# Nanobody mutants against a bacterial DUF2442 domain-containing protein

The target is a bacterial DUF2442 domain-containing protein.

Target sequence: MPKSVEYYLSKGFDSKMAEYFASGRKKILSVQPKHDFSLLLSFDNGEKRIFDMKPFLKKDTVFEQFSNFDDFKRVYIDSDHCVCWDKNPQIDSETNWNNKVDLSPDVCYVESLPVTGQ

Starting nanobody, numbered sequentially along the chain: EVKLVESGGGLVQPGGSLRLSCAASGFTFIPNILGWYRQTPGKQRDLVADIIGEDDTNYGDSVKGRFTISRDNTKNTVYLQMNSLKPEDTAVYYCAAINYAESIGRYWGQGTQVTVSS

Predicted starting complex, target first:
């Protein structure tokens, strides 16, 4: 049985995260990188959303190295339905998990905007 | 500053039990989500279980009914009780924490080895 927004607020989530968890966690099915450093994401509930990565490509983040499109475009969705990049594209992240940088579907959903204009 | 330390791994026979612990420190706020992942050599890291608040739990299909996740916020610690262990459960188990008020990424421990072998 799903929990209420009030439940999640009582657990320390802000209002947008509380609303997200109350509506049910989402899984990402696909990702398409855009030249403006946004990601077009498809979710398992049928939604398509645009996630703007520019604020997260700042210095002193694990995502800094992907601030050029040649690296940014190598984004993929892993088996855990996370948005992922490989730090070194010549290393297989399936054998070396330290080579992977990822974002959870929860963050991607909450921090994105719907494509449908609704 | 943020630190996750796993313990409780080891060698156990099929059908046995282990309890893993993960102590989290260095967070400004109590983590919203705590969880366990596992990785076998050459495979991607898979969700074993996570918990939101005290009782909003999610389990991987292969462990449901055998494993139980819980957390103790007074100790900032998450547990994984693993019962009816099978050789297929052999993996390095990683603790993960998410604090959406501080970061969009996940924090990871260094892992604890669980080996199920006769």
């Amino acid at each position: 049985m799903p929990k209420s927004v009030e439940y999640y607020l009582s657990k320390g989530f802000d209002s947008k995260m509380a609303e997200y968890f109350a509506s049910g966690r989402k899984k990402i099915l696909s990702v398409q990188p855009k030249h403006d450093f946004s990601l077009l994401l498809s979710f398992d509930n049928g939604e398509k959303r645009i996630f703007d990565m520019k604020p997260f490509l700042k210095k002193d983040t694990v995502f800094e190295q992907f601030s050029n499109f040649d690296d940014f475009k190598r984004v993929y969705i892993d088996s855990d339905h996370c948005v992922c990049w490989d730090k070194n594209p010549q290393i297989d992240s399936e054998t070396n998990w330290n080579n992977k940088v990822d974002l959870s579907p929860d963050v991607c959903y909450v921090e994105s905007l719907p494509v449908t204009g609704q | 500053e943020v630190k996750l330390v796993e313990s409780g791994g080891g060698l156990v026979q099929p059908g046995g039990s282990l309890r893993l612990s993960c102590a989290a420190s260095g967070f400004t706020f109590i983590p919203n989500i705590l969880g366990w992942y596992r990785q076998t050599p050459g495979k991607q890291r898979d969700l074993v279980a996570d918990i939101i608040g005290e009782d909003d739990t999610n389990y991987g299909d292969s462990v449901k009914g055998r494993f139980t996740i819980s957390r103790d916020n007074t100790k900032n610690t998450v547990y994984l009780q693993m019962n009816s262990l099978k050789p297929e459960d052999t993996a390095v188990y990683y603790c993960a924490a998410i604090n959406y008020a501080e970061s969009i990424g996940r924090y990871w421990g260094q892992g604890t080895q669980v080996t199920v072998s006769s």

All structures and binding effects here are computed estimates that would need to be confirmed by experiment.

## E54D

The E54D mutant is predicted to behave much like the starting binder. In CDR2, E54 rests against target K11 and forms a salt bridge with it. Aspartate is one methylene shorter but carries the same charge, and it keeps both interactions. The starting sequence remains the working design.

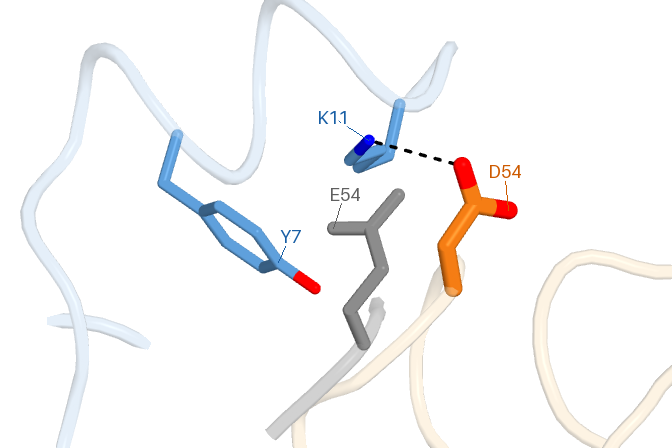
E54D is shown with the old side chain in gray, the new one in orange, and target Y7 and K11 in blue. Only one of the repeated predictions is pictured each time, with dashes for its possible hydrogen bonds; only those that persist from model to model count as bonds in the text.

## E54L

If you make E54L in this binder, predicted binding goes down. Leucine has no charge to pair with target K11, so losing that polar interaction is a plausible cause. The leucine cannot be placed reliably, which leaves its own contacts unknown. E54 stays.

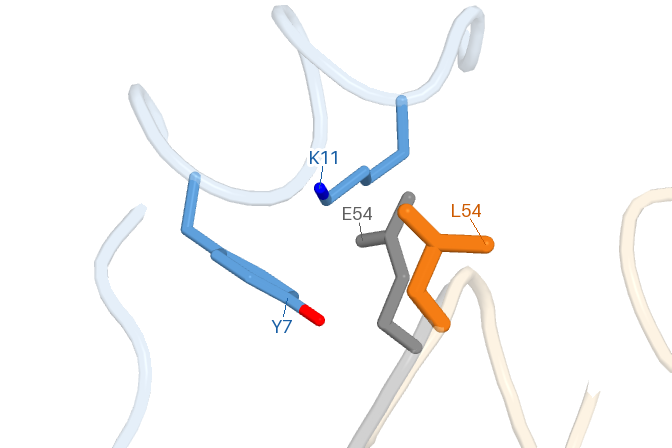
E54L is shown beside target Y7 and K11.

## G53Q

If G53Q is made, the nanobody is expected to bind about equally well. G53 in CDR2 only grazes target Y7 and K11. Glutamine hydrogen-bonds to the K11 backbone and lies against K11 and F13, but binder E54 loses its packing on K11. The gain and loss may cancel, and the mutation is not kept.

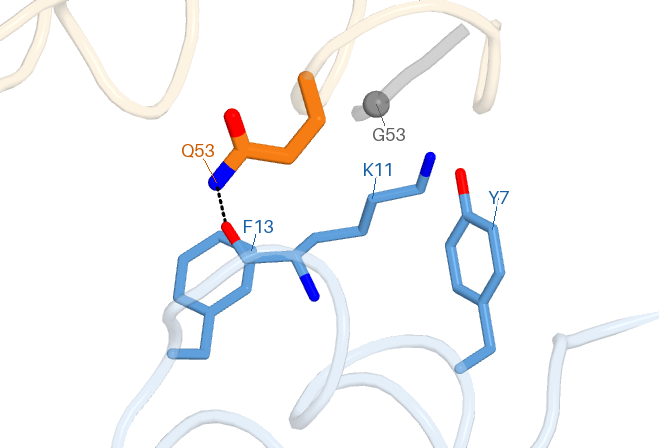
G53Q is shown with target Y7, K11 and F13.

## P31G/E54D

When P31G/E54D is applied, modelled binding strengthens. P31 in CDR1 has no stable target contact, whereas G31 makes a backbone-to-backbone hydrogen bond with target K11. Glycine has the amide hydrogen and flexibility that proline lacks, and either could permit this bond. Binder D54 keeps the K11 contacts and adds a backbone hydrogen bond to target Y7, while binder N32 eases off target F13.

Since E54D alone is neutral, the gain probably depends on P31G, by itself or together with D54. Both mutations enter the working design.

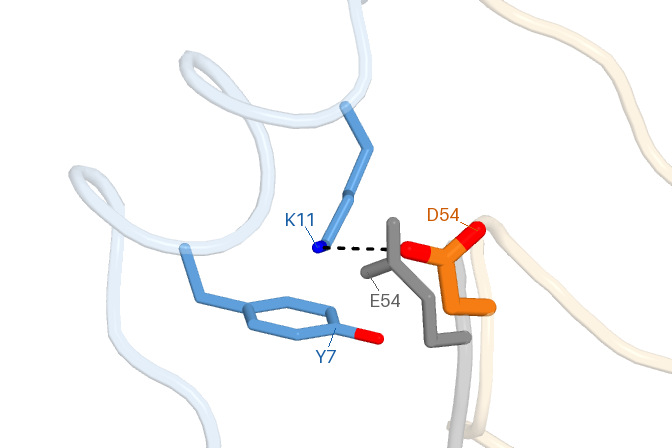
The E54D mutation of P31G/E54D is shown with target Y7 and K11.

## D56W

Set against the working design, D56W is predicted to underperform. D56 in CDR2 sits against target K3 and Y8 and hydrogen-bonds to Y8. The tryptophan's position is uncertain, so it is only an inference that a bulky ring suits this spot less well than a small carboxylate. D56 is retained.

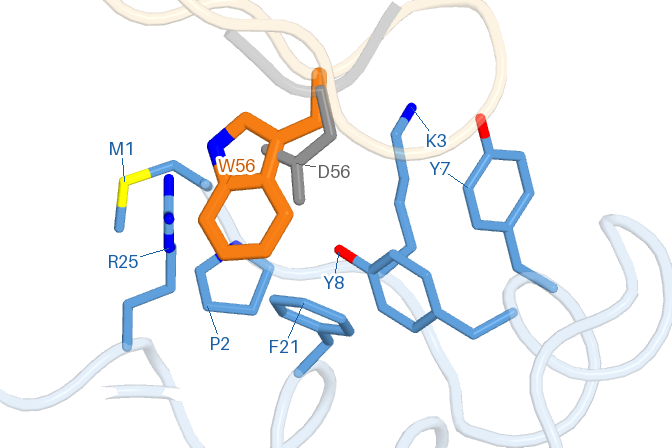
D56W is shown among target M1, P2, K3, Y7, Y8, F21 and R25.

## N32S

For the N32S mutant, computed binding is far stronger than that of the working design. Both side chains merely brush target F13 from CDR1. Elsewhere, binder I33 gains packing on F13, binder Y100 loses it, and binder Q39 loses a hydrogen bond to target W97.

These shifts do not explain so large a gain, though the smaller serine may let the loop settle more favorably. S32 joins G31 and D54 in the working design.

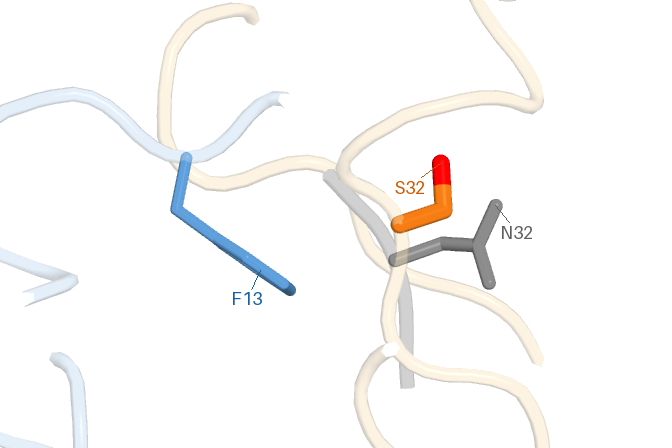
N32S is shown next to target F13.

## D50A

The D50A mutant behaves as a weaker binder in the prediction. D50 in CDR2 forms a salt bridge with target R25, while the short, uncharged alanine holds no lasting contact with the target. The charge pair appears to contribute to binding, and D50 stays.

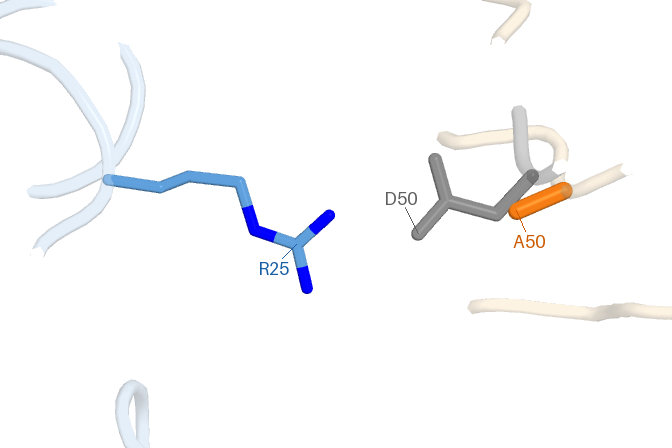
D50A is shown with target R25.

## D56I

If you make D56I, predicted binding drops sharply. Isoleucine lies against target K3 and Y7 but gives up the packing and hydrogen bond that aspartate makes with Y8. Binder D54 and D55 also lose their backbone hydrogen bonds to target Y7, and D55 loses its salt bridge to target K3. A branched, nonpolar residue here seems to unsettle the polar network along CDR2, and it is not carried forward.

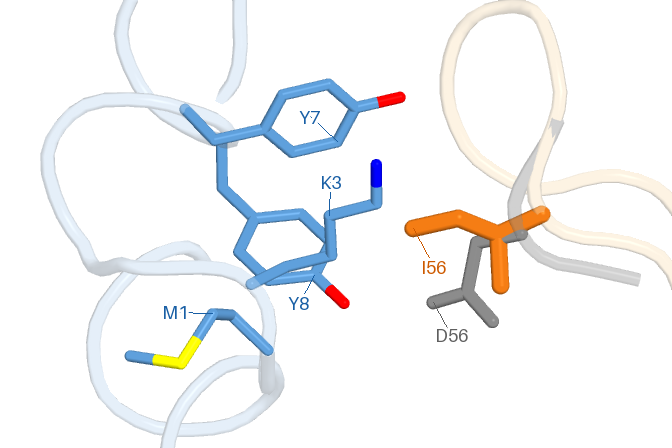
D56I is shown with target M1, K3, Y7 and Y8.

## I30V

If I30V is made, the nanobody is predicted to bind about as well as before. Either residue at this CDR1 position only skims target K11 and G12, so removing one carbon probably changes little at the interface. The working design keeps I30.

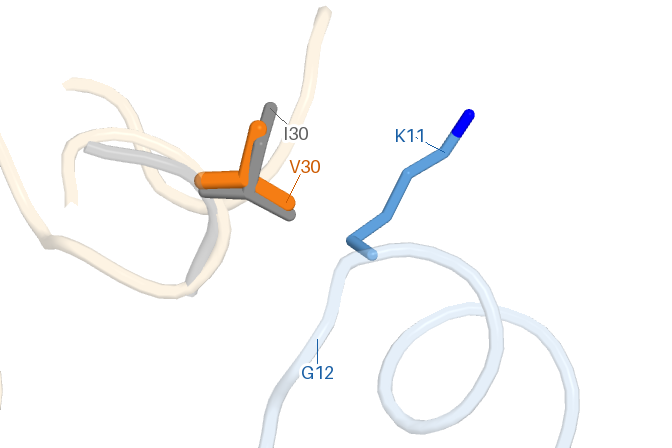
I30V is shown near target K11 and G12.

## Y100I

When Y100I is applied, binding is expected to strengthen. Y100 in CDR3 contacts target M17, D106 and V107 and hydrogen-bonds to S104 and D106. Isoleucine gives up those bonds, keeps M17 and V107, and reaches target V110 and E111. Binder I104 also gains contact with E111.

This helical patch offers methionine and valine side chains, so a compact aliphatic residue may fit it better than a long, polar-tipped ring. I100 enters the working design.

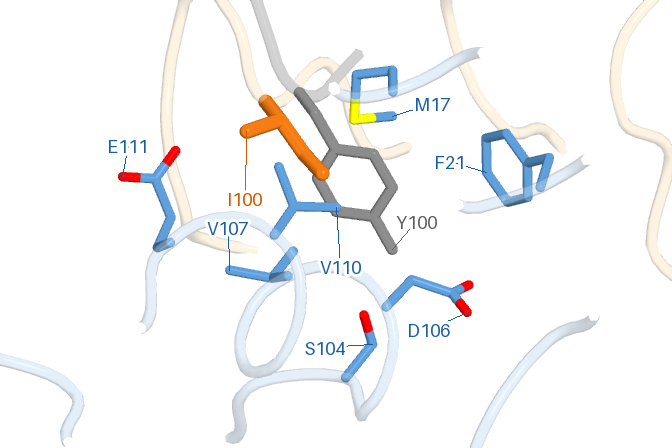
Y100I is shown with target M17, F21, S104, D106, V107, V110 and E111.

## I33F/D56S

Compared with the working design, I33F/D56S falls far behind in predicted binding. In CDR1, F33 keeps the isoleucine's contact with target F21 and adds F13, M17 and D106. Binder S56 preserves the contacts with target K3 and Y8, hydrogen bond included, and adds Y7. Binder R45 gains a salt bridge to target D80.

The added contacts do not account for the loss. Crowding by phenylalanine or removal of a negative charge near K3 could be responsible, but the pair does not separate them. Neither mutation is kept.

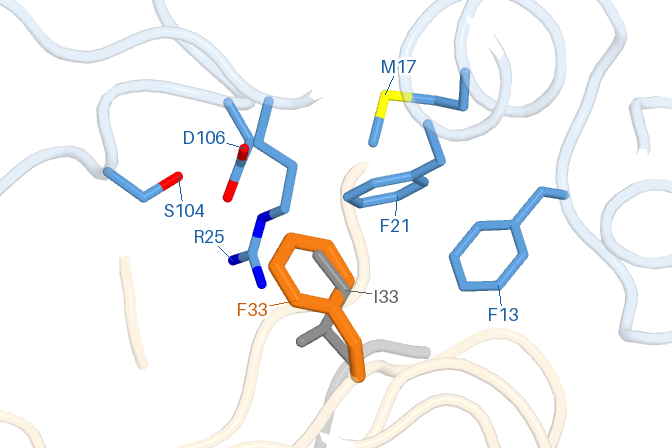
The I33F mutation of I33F/D56S is shown with target F13, M17, F21, R25, S104 and D106.

## I98L

For the I98L mutant, computed binding is on par with the working design. I98 in CDR3 lightly touches target S104 and V107. Leucine settles more firmly on V107, but binder I104 loses target E111, which may make this an even trade. I98 stays.

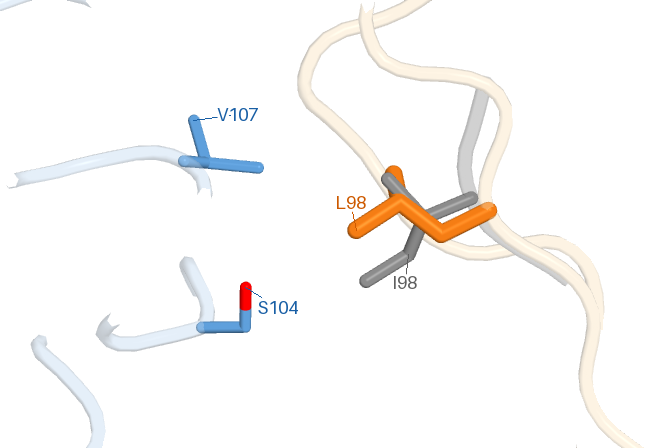
I98L is shown beside target S104 and V107.

## S32N

The S32N mutant is predicted to be a much poorer binder. Restoring asparagine leaves the faint contact with target F13 as it is, while binder I104 loses target E111. The contacts again say little, but the reversal shows that the preference for serine persists with I100 in place. S32 is retained.

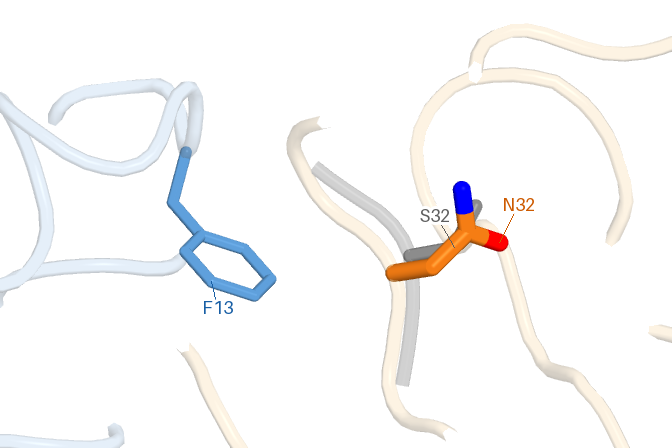
S32N is shown with target F13.

## D54S

If you make D54S, predicted binding stays about level. Serine loses the salt bridge and packing with target K11, keeps the backbone hydrogen bond to target Y7, and adds hydrogen bonds to both. Taken with the glutamate and leucine results, this suggests that binder position 54 needs a polar partner for K11, charged or not. D54 stays.

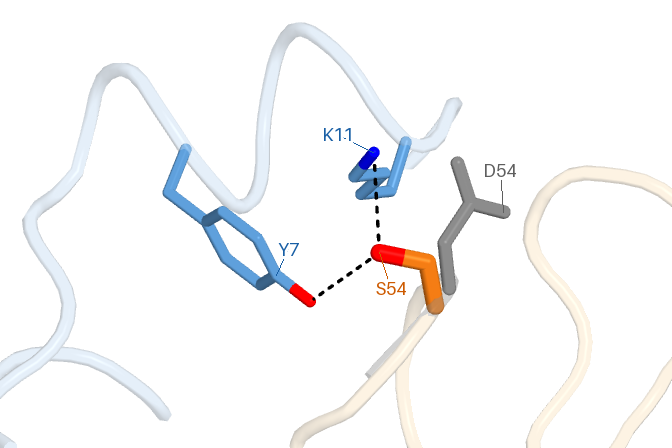
D54S is shown with target Y7 and K11.

## G31I/R106H

If G31I/R106H is made, the nanobody is expected to bind far worse. Binder I31 leans on target G12 and F13 but lacks glycine's backbone bond to K11. In CDR3, H106 replaces arginine's salt bridge to target D102 with a hydrogen bond, and rests against D102 and S104. Binder Q44 gains a hydrogen bond to target E94, and binder I104 loses target E111.

Losing either the backbone bond or the salt bridge could be costly, so the blame cannot be assigned. Both mutations are dropped.

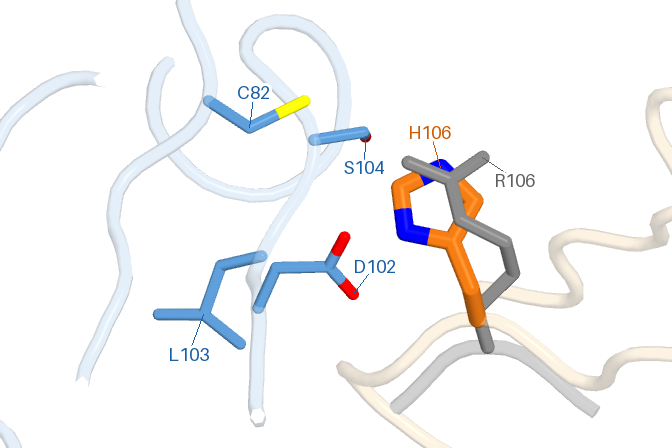
The R106H mutation of G31I/R106H is shown with target C82, D102, L103 and S104.

## G31Y/D55Y

When G31Y/D55Y is applied, modelled binding weakens greatly. Binder Y31 lies against target K11 and G12 without the backbone bond. In CDR2, D55 makes a salt bridge to target K3 and hydrogen bonds to Y7, whereas Y55 scarcely reaches Y7. Binder D56 and I104 also lose packing on target Y8 and E111, respectively. Both tyrosines displace polar interactions, so either may contribute, and neither is kept.

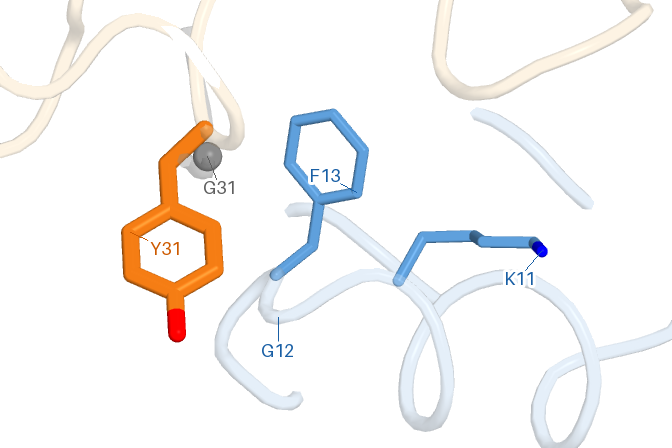
The G31Y mutation of G31Y/D55Y is shown with target K11, G12 and F13.

## S32D

Against the working design, S32D is predicted to underperform by a wide margin. Aspartate, like serine, has only glancing contact with target F13. Binder Q39 gains a hydrogen bond to target W97 and binder D55 gains packing on target Y7, while binder I104 loses target E111.

These changes offer no clear cause. Aspartate and asparagine are similar in shape and both fare badly, which points to size or loop geometry more than charge. S32 stays.

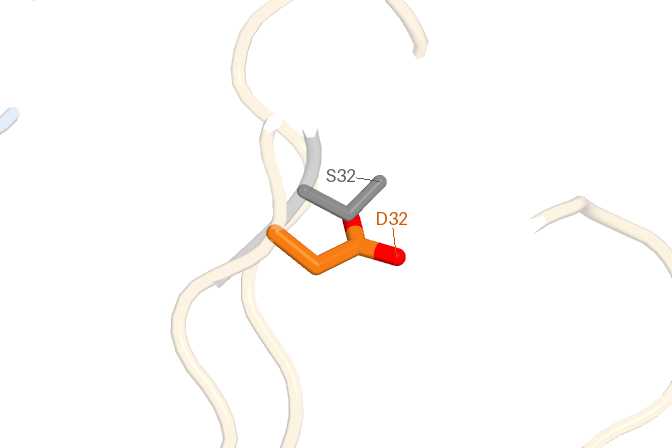
S32D is shown with no target residue close enough to be drawn.

## P31G/N32S/E54D/Y100I

The best design overall carries P31G/N32S/E54D/Y100I. It is predicted to bind far better than the start, and its interface is modelled with confidence.

Final sequence: EVKLVESGGGLVQPGGSLRLSCAASGFTFIGSILGWYRQTPGKQRDLVADIIGDDDTNYGDSVKGRFTISRDNTKNTVYLQMNSLKPEDTAVYYCAAINIAESIGRYWGQGTQVTVSS

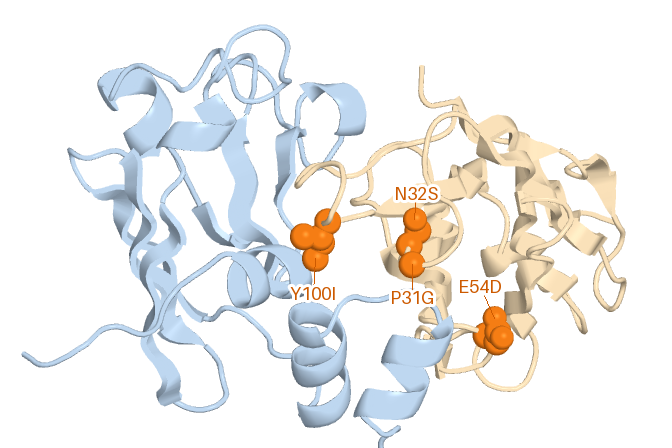
The final complex is shown with the target in pale blue, the binder in pale orange, and side chains that differ from the start as orange spheres.

## What the predictions favor

In CDR1, the predictions favor small residues: glycine at 31 for its backbone bond to target K11, and serine at 32, which matters greatly despite little direct contact. In CDR2, they favor aspartates at 50, 55 and 56, facing target R25, K3, Y7 and Y8. Binder position 54 accepts glutamate, aspartate or serine beside target K11. In CDR3, they favor isoleucine over tyrosine at 100, against target M17, V107, V110 and E111.

Other modelled contacts are not tested individually. Binder I33 and I52 cover target F21, with I52 also reaching Y8, F13 and R25. Binder I104 sits among target M53, F56, F63, L103 and V107, and binder R106 pairs with target D102. Framework Q39, Y94 and W108 surround target W97. These contacts suggest keeping the aliphatic side chains, the positive charge at 106 and that framework surface.

Binder mutations I30V, G53Q and I98L make little predicted difference. The predictions disfavor asparagine or aspartate at 32, alanine at 50, leucine at 54 and large hydrophobic residues at 56. Bulky residues at 31, along with I33F, D55Y, D56S and R106H, also warrant caution, though that evidence comes only from double mutants.